The starting design is a 93-residue helical minibinder that lays its first two helices against an HPr family phosphocarrier protein from Candidatus Avisuccinivibrio stercorigallinarum. Every structure and outcome described here reflects a computational prediction of the interface, and none has been measured in the laboratory.

Target sequence: MQEFTFELSDPRGIHARPAGILSKFLSRFACDITIGAAEDDQVNAKHLLELMQLPLRQGDTLLMQFSGRDEVEAAEQTERFLSEHF

Starting binder sequence: NEERREELEEELEDLMMELAKNAMENNPDFEEDVEELVQAFAETADDEDADAEDFEEILKLIERMIKKTEDPEFKKILKEMEKVVEELIEEYQ

Computed backbone of the complex, before any changes:
Amino acid sequence: MQEFTFELSDPRGIHARPAGILSKFLSRFACDITIGAAEDDQVNAKHLLELMQLPLRQGDTLLMQFSGRDEVEAAEQTERFLSEHF
Amino acid sequence: NEERREELEEELEDLMMELAKNAMENNPDFEEDVEELVQAFAETADDEDADAEDFEEILKLIERMIKKTEDPEFKKILKEMEKVVEELIEEYQ
Repeated sequence: MQEFTFELSDPRGIHARPAGILSKFLSRFACDITIGAAEDDQVNAKHLLELMQLPLRQGDTLLMQFSGRDEVEAAEQTERFLSEHF
Repeated sequence: NEERREELEEELEDLMMELAKNAMENNPDFEEDVEELVQAFAETADDEDADAEDFEEILKLIERMIKKTEDPEFKKILKEMEKVVEELIEEYQ
């Protein structure tokens, strides 16, 4: 399992447009990917509607977890993607 | 004008957030339809070459759900979205 945290810098958080872009990007990976404010509060990051419902704002910290055959590559590429887009 | 288009797109995003919440809470049979709509919008709004035809496809997705739903609150959100998308189509023509 791989994991990292990141801080949201987007003033609107994860709403419709960024959620759609993120869920599509994550769908390229085979591993299970979860996202949330804490380890016990994770949702499926590939599930677009659950991403949109995350109660997150600019400055909040998110935890992402990756578990599966491509978890190392997925975590590395996703962390870079988030730093460039969020 | 580009400023007006940005305002309409932000309004549409807010309505999509409201629609998604309603679908998950009250209209689970529409979750796939809502995901398709949000995904189409996200791709279109992120595309520099987007045009009126792209938003006409989004409008078709909205109208399909309006015809299918029997929930008046869900339908009300969709009708508000329909008006915003119709205005977006005019802004791109």

At the centre of the interface, binder Met16, Met17, Ala20 and Val38 cover a nonpolar patch formed by target Ala16, Leu48 and Met52. Around it, acidic binder side chains pair with target Arg12, Arg17 and Lys24. Each mutant is compared with its parent, the best design so far.

The first mutant combines E10L and A42R. Binder Glu10, in helix 1, only grazes target Arg12, while Ala42, in helix 2, rests against target Arg17 and Gly20. Assuming the binder acquires both mutations, the complex is predicted to be less stable. The new arginine lies against target Gly20 and Ile21, and target Arg17 switches its salt bridge from binder Glu9 to Asp46. A long cationic side chain may fit poorly beside that arginine, although E10L could also contribute.

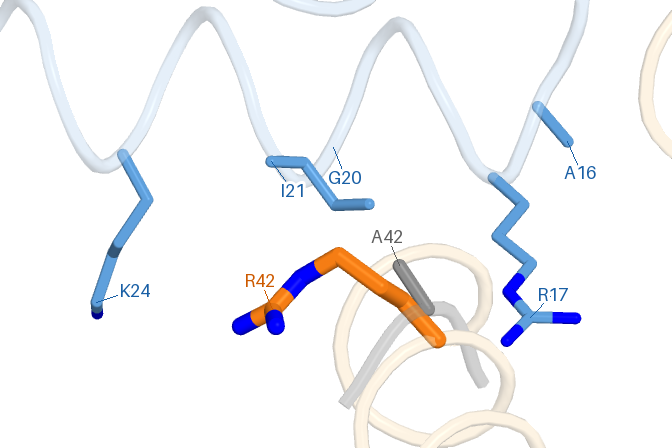
A42R is shown with target Ala16, Arg17, Gly20, Ile21 and Lys24, with the old side chain in gray, the new one in orange and the target residues in blue. Throughout, dashed lines are the polar contacts of just the one model drawn; the text counts only contacts that most of the models share.

V38S and F41P both alter helix 2, where binder Val38 contacts target Ala16, Leu48 and Met52, and Phe41 brushes target Arg17. With these swapped in, the design is expected to be a far weaker binder. No reliable bound arrangement emerges, so any explanation rests on general chemistry: serine puts a hydroxyl against a nonpolar patch, and proline tends to break a helix.

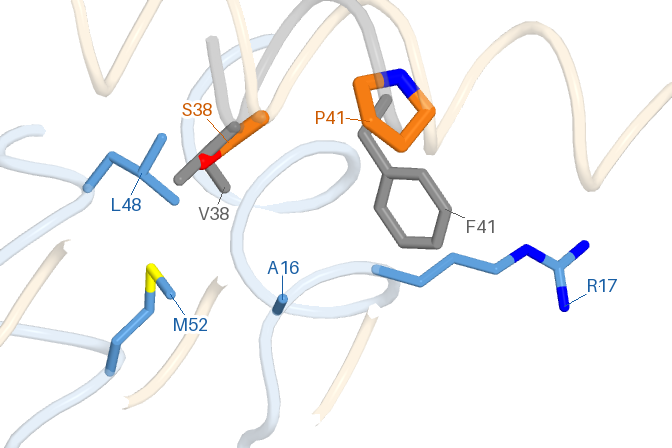
V38S and F41P are shown with target Ala16, Arg17, Leu48 and Met52.

The next mutant carries E13R and E31F. Binder Glu13, in helix 1, hydrogen-bonds to target His15 and the Arg17 backbone, contacts Ala16 and forms a salt bridge with Arg17. Binder Glu31, in helix 2, lies against target Leu49. The main point about this pair is that it greatly weakens the predicted interaction. The binder cannot be placed with confidence. Charge reversal beside target Arg17 is a plausible cause, but it is not separated from the added phenylalanine.

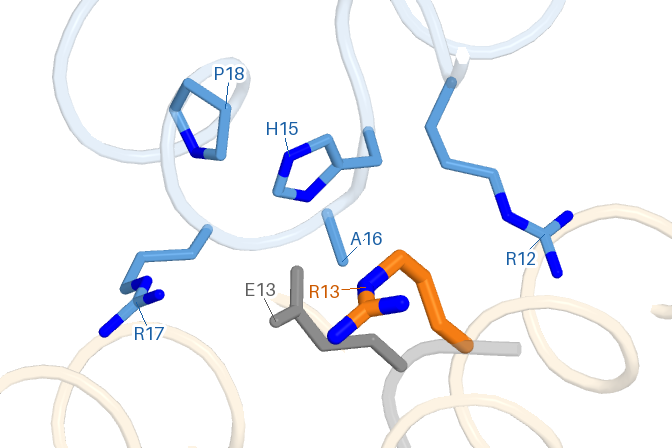
E13R is shown with target Arg12, His15, Ala16, Arg17 and Pro18.

M24H and E35W change binder Met24, which reaches from helix 1 to target Leu49, Glu50 and Gln53, and binder Glu35, which reaches from helix 2 to target Leu48 and Leu49. Introduced into the parent, they produce a large loss in computed binding. Again the complex has no dependable geometry. Rigid rings may be hard to accommodate where flexible chains lay against the target leucines.

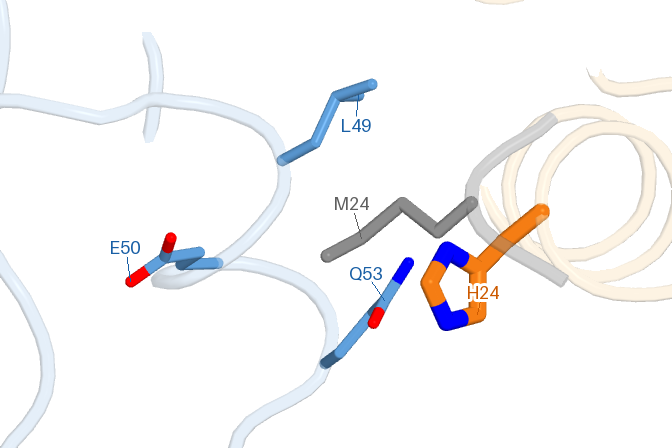
M24H is shown with target Leu49, Glu50 and Gln53.

M17I is paired with V34A. Binder Met17, in helix 1, spans target His15, Ala16 and Met52, while Val34, in helix 2, just reaches target Leu49. Set against the parent, the predicted affinity of this mutant comes out behind. Ile17 keeps target His15 and adds a backbone hydrogen bond with Gln53, but loses Ala16 and Met52. Binder Ala34 and Ala20 settle against target Leu49. The shorter, branched isoleucine probably cannot match the reach of methionine.

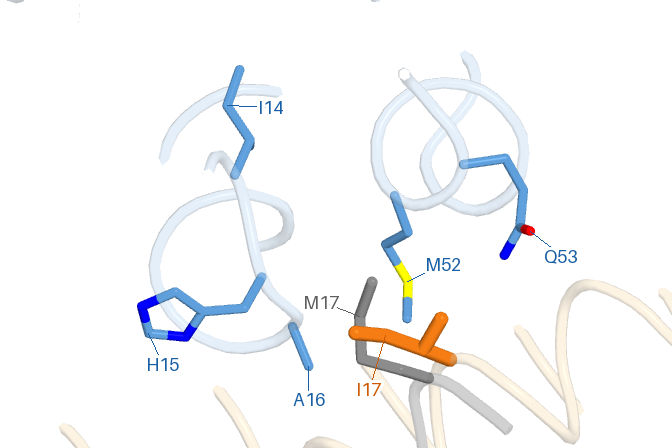
M17I is shown with target Ile14, His15, Ala16, Met52 and Gln53.

K21N and E31I replace binder Lys21, a helix 1 residue in marginal contact with target Gln53, and Glu31, which leans on target Leu49. For modelled binding, the combination is strongly detrimental. Asn21 hydrogen-bonds to target Gln53 and Ile31 retains target Leu49, while binder Ala20 loses target Met52 and binder Met24 loses target Glu50. These modest shifts do not explain so large an effect.

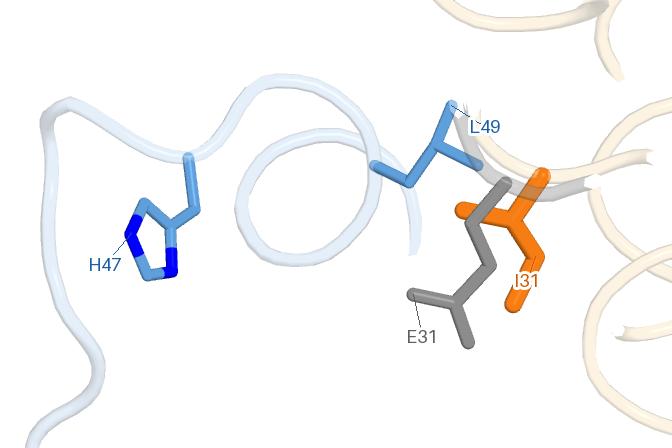
E31I is shown with target His47 and Leu49.

E35R and V38L lie a turn apart in helix 2, where Glu35 meets target Leu48 and Leu49, and Val38 meets target Ala16, Leu48 and Met52. If the binder acquires both, the complex is expected to be much less stable. Arg35 gives up target Leu49, Leu38 gives up target Ala16, and binder Gln39 no longer rests against target Gly20. The larger leucine may hold the helix away from the target, though the arginine may share responsibility.

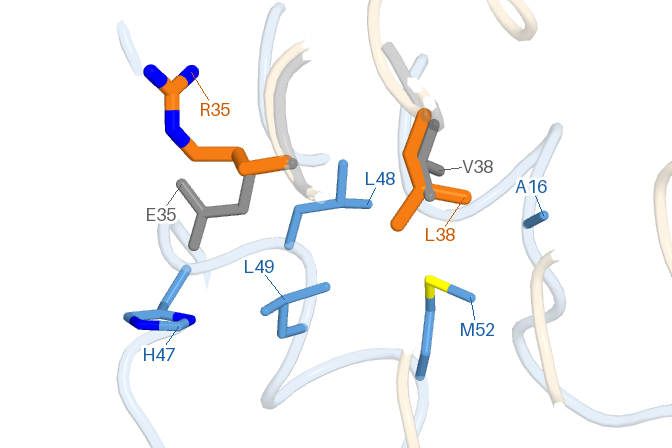
V38L and E35R are shown with target Ala16, His47, Leu48, Leu49 and Met52.

E35Q and A42N put amides in place of binder Glu35, beside the target leucines, and Ala42, over target Arg17 and Gly20. With this exchange, the design ends up a weaker predicted binder. Gln35 only skims the leucines, and Asn42 contacts target Arg17 and hydrogen-bonds to the Ala16 backbone. Binder Glu13 loses its salt bridge with target Arg17, and binder Met16 loses target Ala16. As with A42R, extra bulk at position 42 may disturb the neighbouring contacts.

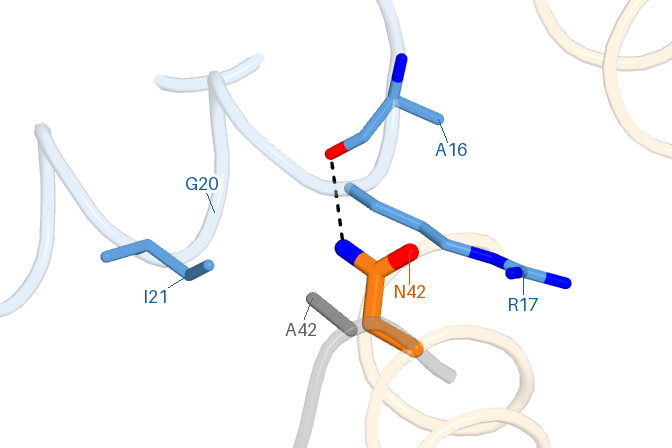
A42N is shown with target Ala16, Arg17, Gly20 and Ile21.

Q39Y and F41Y also fall in helix 2. Binder Gln39 touches target Gly20 and hydrogen-bonds to its backbone, while Phe41 makes only glancing contact with target Arg17. What matters about this pair is that it strengthens the predicted interaction, and the mutant becomes the parent. Tyr39 lies across target Gly20, Ser23, Lys24 and Leu48 and hydrogen-bonds to Ser23. Binder Tyr41 stays peripheral, and Glu13 loses its bond to the target Arg17 backbone. Glycine leaves room on a helix surface for a flat ring, so Tyr39 is the likelier contributor, although neither mutation is tested alone.

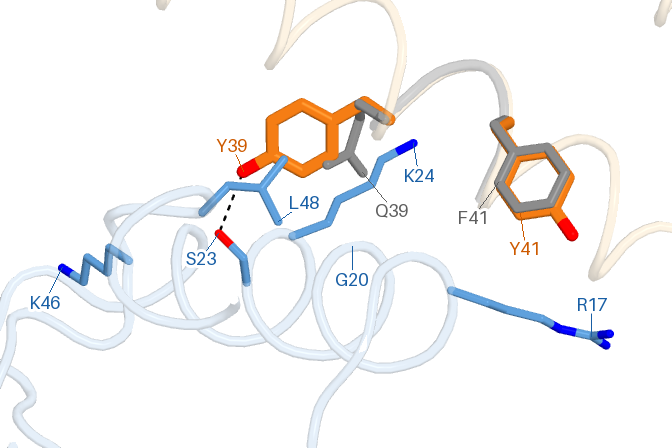
Q39Y and F41Y are shown with target Arg17, Gly20, Ser23, Lys24, Lys46 and Leu48.

E35T and L61M alter binder Glu35, still against target Leu48 and Leu49, and Leu61, a helix 3 residue with no persistent target contact. Introduced into the new parent, they produce essentially no net change in computed binding and are not retained. Thr35 keeps only target Leu48, binder Val34 picks up target Leu49, and Met61 stays out of the interface. The glutamate at position 35 therefore appears dispensable.

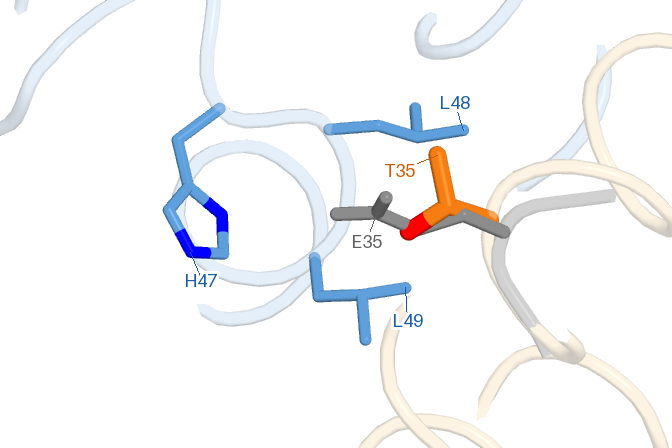
E35T is shown with target His47, Leu48 and Leu49.

A20Q and Y41W enlarge binder Ala20, which faces target Met52 from helix 1, and Tyr41, which grazes target Arg17. Against the parent, the modelled affinity comes out far behind. Gln20 still contacts target Met52, Trp41 only brushes target Ala16 and Arg17, and binder Met24 loses target Glu50. Binder Glu13 gains hydrogen bonds to the target backbone. A larger polar group may be unwelcome against methionine, but the contacts leave the size of the loss unexplained.

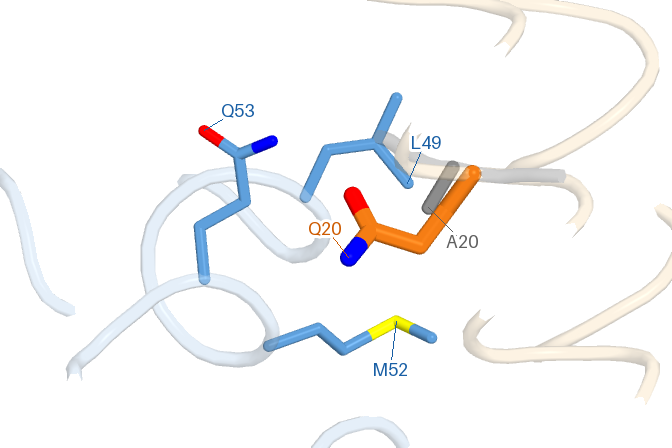
A20Q is shown with target Leu49, Met52 and Gln53.

E13D and E35S each shorten a binder side chain. In this parent, Glu13 hydrogen-bonds to target His15 and touches Ala16, and binder Glu35 lies on the target leucines. For predicted binding, the pair is beneficial, and both mutations are carried forward. Asp13 keeps the glutamate's contacts, sits against target His15 and hydrogen-bonds to the backbone of Ala16 and Arg17. Binder Tyr41 now rests on those same two residues, while Ser35 largely withdraws from the leucines. The shorter carboxylate seems well placed to cap the backbone amides at the start of a target helix, though its effect is not separated from that of E35S.

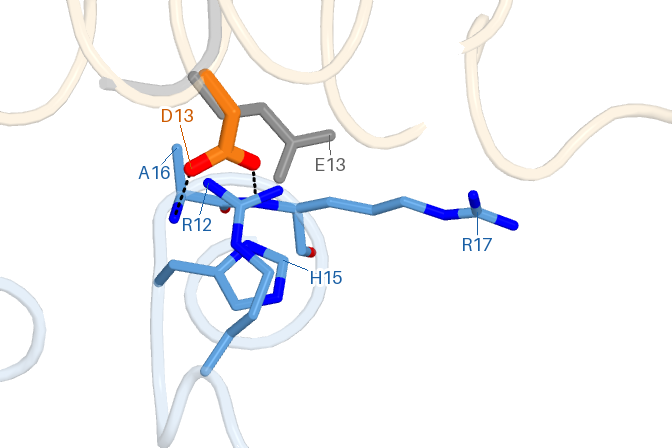
E13D is shown with target Arg12, His15, Ala16 and Arg17.

E11R and M17D both lie in helix 1, where Glu11 has no lasting target contact and Met17 covers target His15, Ala16 and Met52. Should the binder acquire them, the complex is predicted to be less stable. Asp17 keeps target His15 and hydrogen-bonds to the Ala16 backbone, but gives up the nonpolar contacts with Ala16 and Met52. Binder Arg11 stays clear of the target, Tyr41 loses target Ala16, and the salt bridge to target Arg17 passes from binder Asp46 to Glu9. Lost hydrophobic packing is the likely cost.

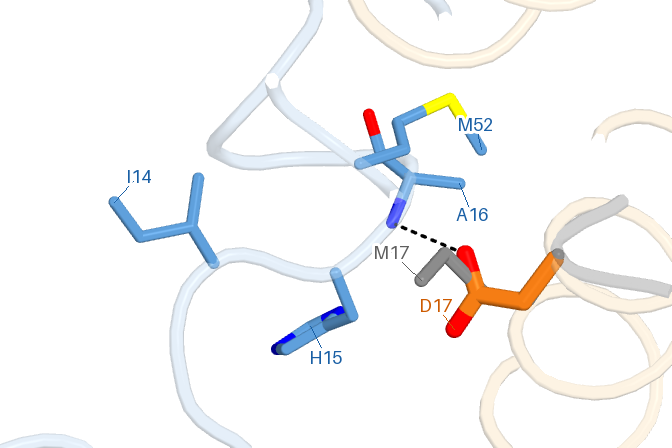
M17D is shown with target Ile14, His15, Ala16 and Met52.

A20V and Y39F modify binder Ala20, against target Met52, and Tyr39, whose hydroxyl bonds to target Ser23. Swapping them in leaves a weaker binder by prediction. Val20 reaches target Leu49, Met52 and Gln53, but binder Met17 loses target Ala16. Phe39 retains target Gly20, Ser23 and Leu48, without the hydrogen bond or the Lys24 contact. Either the missing hydroxyl or crowding by valine could be responsible.

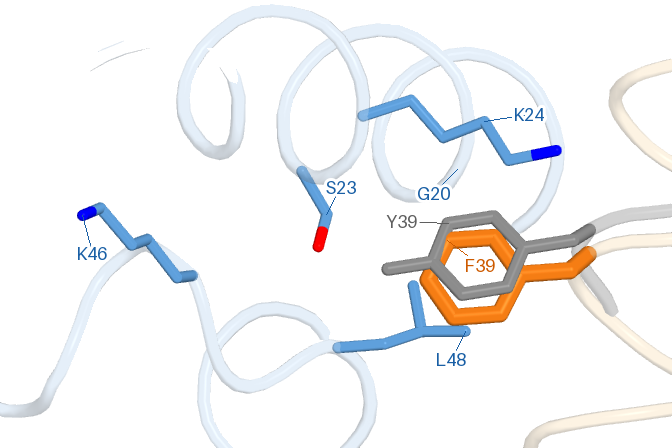
Y39F is shown with target Gly20, Ser23, Lys24, Lys46 and Leu48.

M17D is next combined with D51T. Binder Met17 sits on the central patch, whereas Asp51 lies in a binder loop without consistent target contact. The notable feature of this pair is that it weakens the computed interaction. Asp17 again touches target His15 and bonds to the Ala16 backbone, while Thr51 remains uninvolved, which points toward position 17.

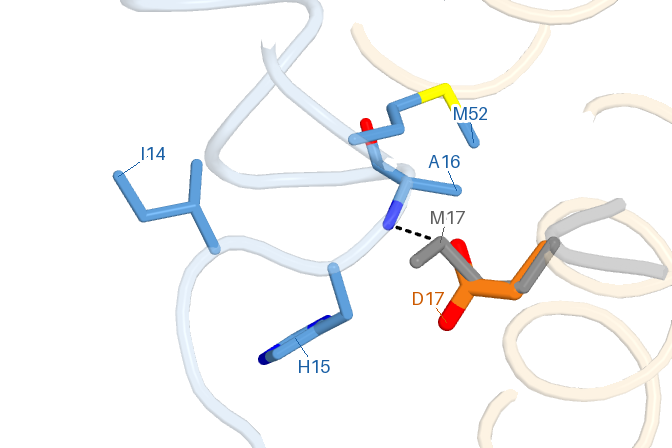
M17D is shown beside target Ile14, His15, Ala16 and Met52.

Another mutant joins M17D with D49N, replacing the same central methionine and a binder loop aspartate that does not steadily engage the target. Introduced into the parent, these produce a loss in predicted binding. Asp17 behaves as before, Asn49 gains no contact, and binder Glu9 pairs with target Arg17. Similar losses with three different partner mutations suggest that aspartate's hydrogen bond does not repay the loss of methionine's packing.

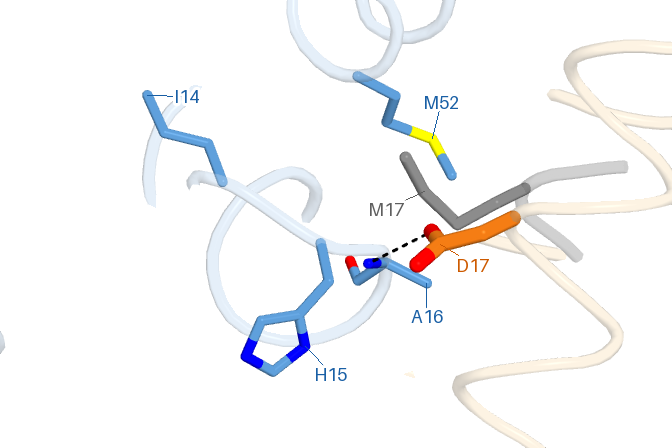
M17D is shown among target Ile14, His15, Ala16 and Met52.

The best design overall carries E13D, E35S, Q39Y and F41Y. It is predicted to bind better than the starting design, and its interface is modelled with confidence.

Final binder sequence: NEERREELEEELDDLMMELAKNAMENNPDFEEDVSELVYAYAETADDEDADAEDFEEILKLIERMIKKTEDPEFKKILKEMEKVVEELIEEYQ

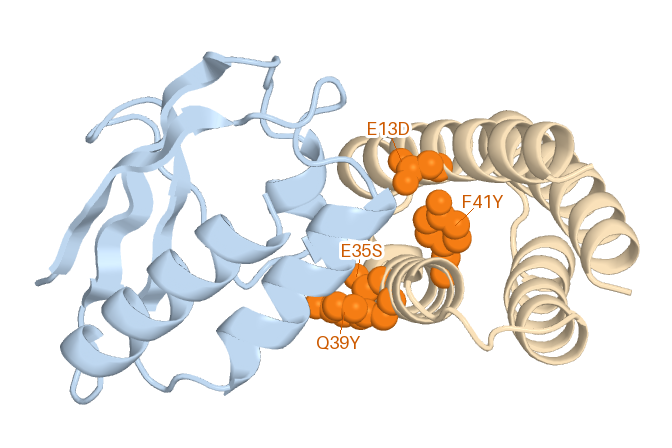
The whole final complex is shown with the target in pale blue, the binder in pale orange and the side chains that differ from the start as orange spheres.

Because the mutations come in pairs, the preferences at individual positions remain inferences. The predictions favor a closely fitted nonpolar centre over target Ala16, Leu48 and Met52, with a long, flexible methionine at binder position 17, valine at 38 and alanine at 20. They also favor a short carboxylate at binder position 13, bonded to target His15 and the adjacent backbone, and a tyrosine at 39 that covers target Gly20 and reaches Ser23. Binder Tyr41 and a small residue at 42 sit against target Arg17, while binder Asp14, Glu43 and Asp46 complement target Arg12, Lys24 and Arg17, respectively. Binder position 35 accepts a small polar side chain.

The predictions disfavor positive charge at binder positions 13 and 42, polar replacements at 17 and 38, added bulk at 20, 35, 38 and 42, and proline within helix 2. Mutants altering binder Met24 or Glu31, beside target Leu49, also fare poorly. Overall, they favor new hydrogen bonds where the central packing is preserved.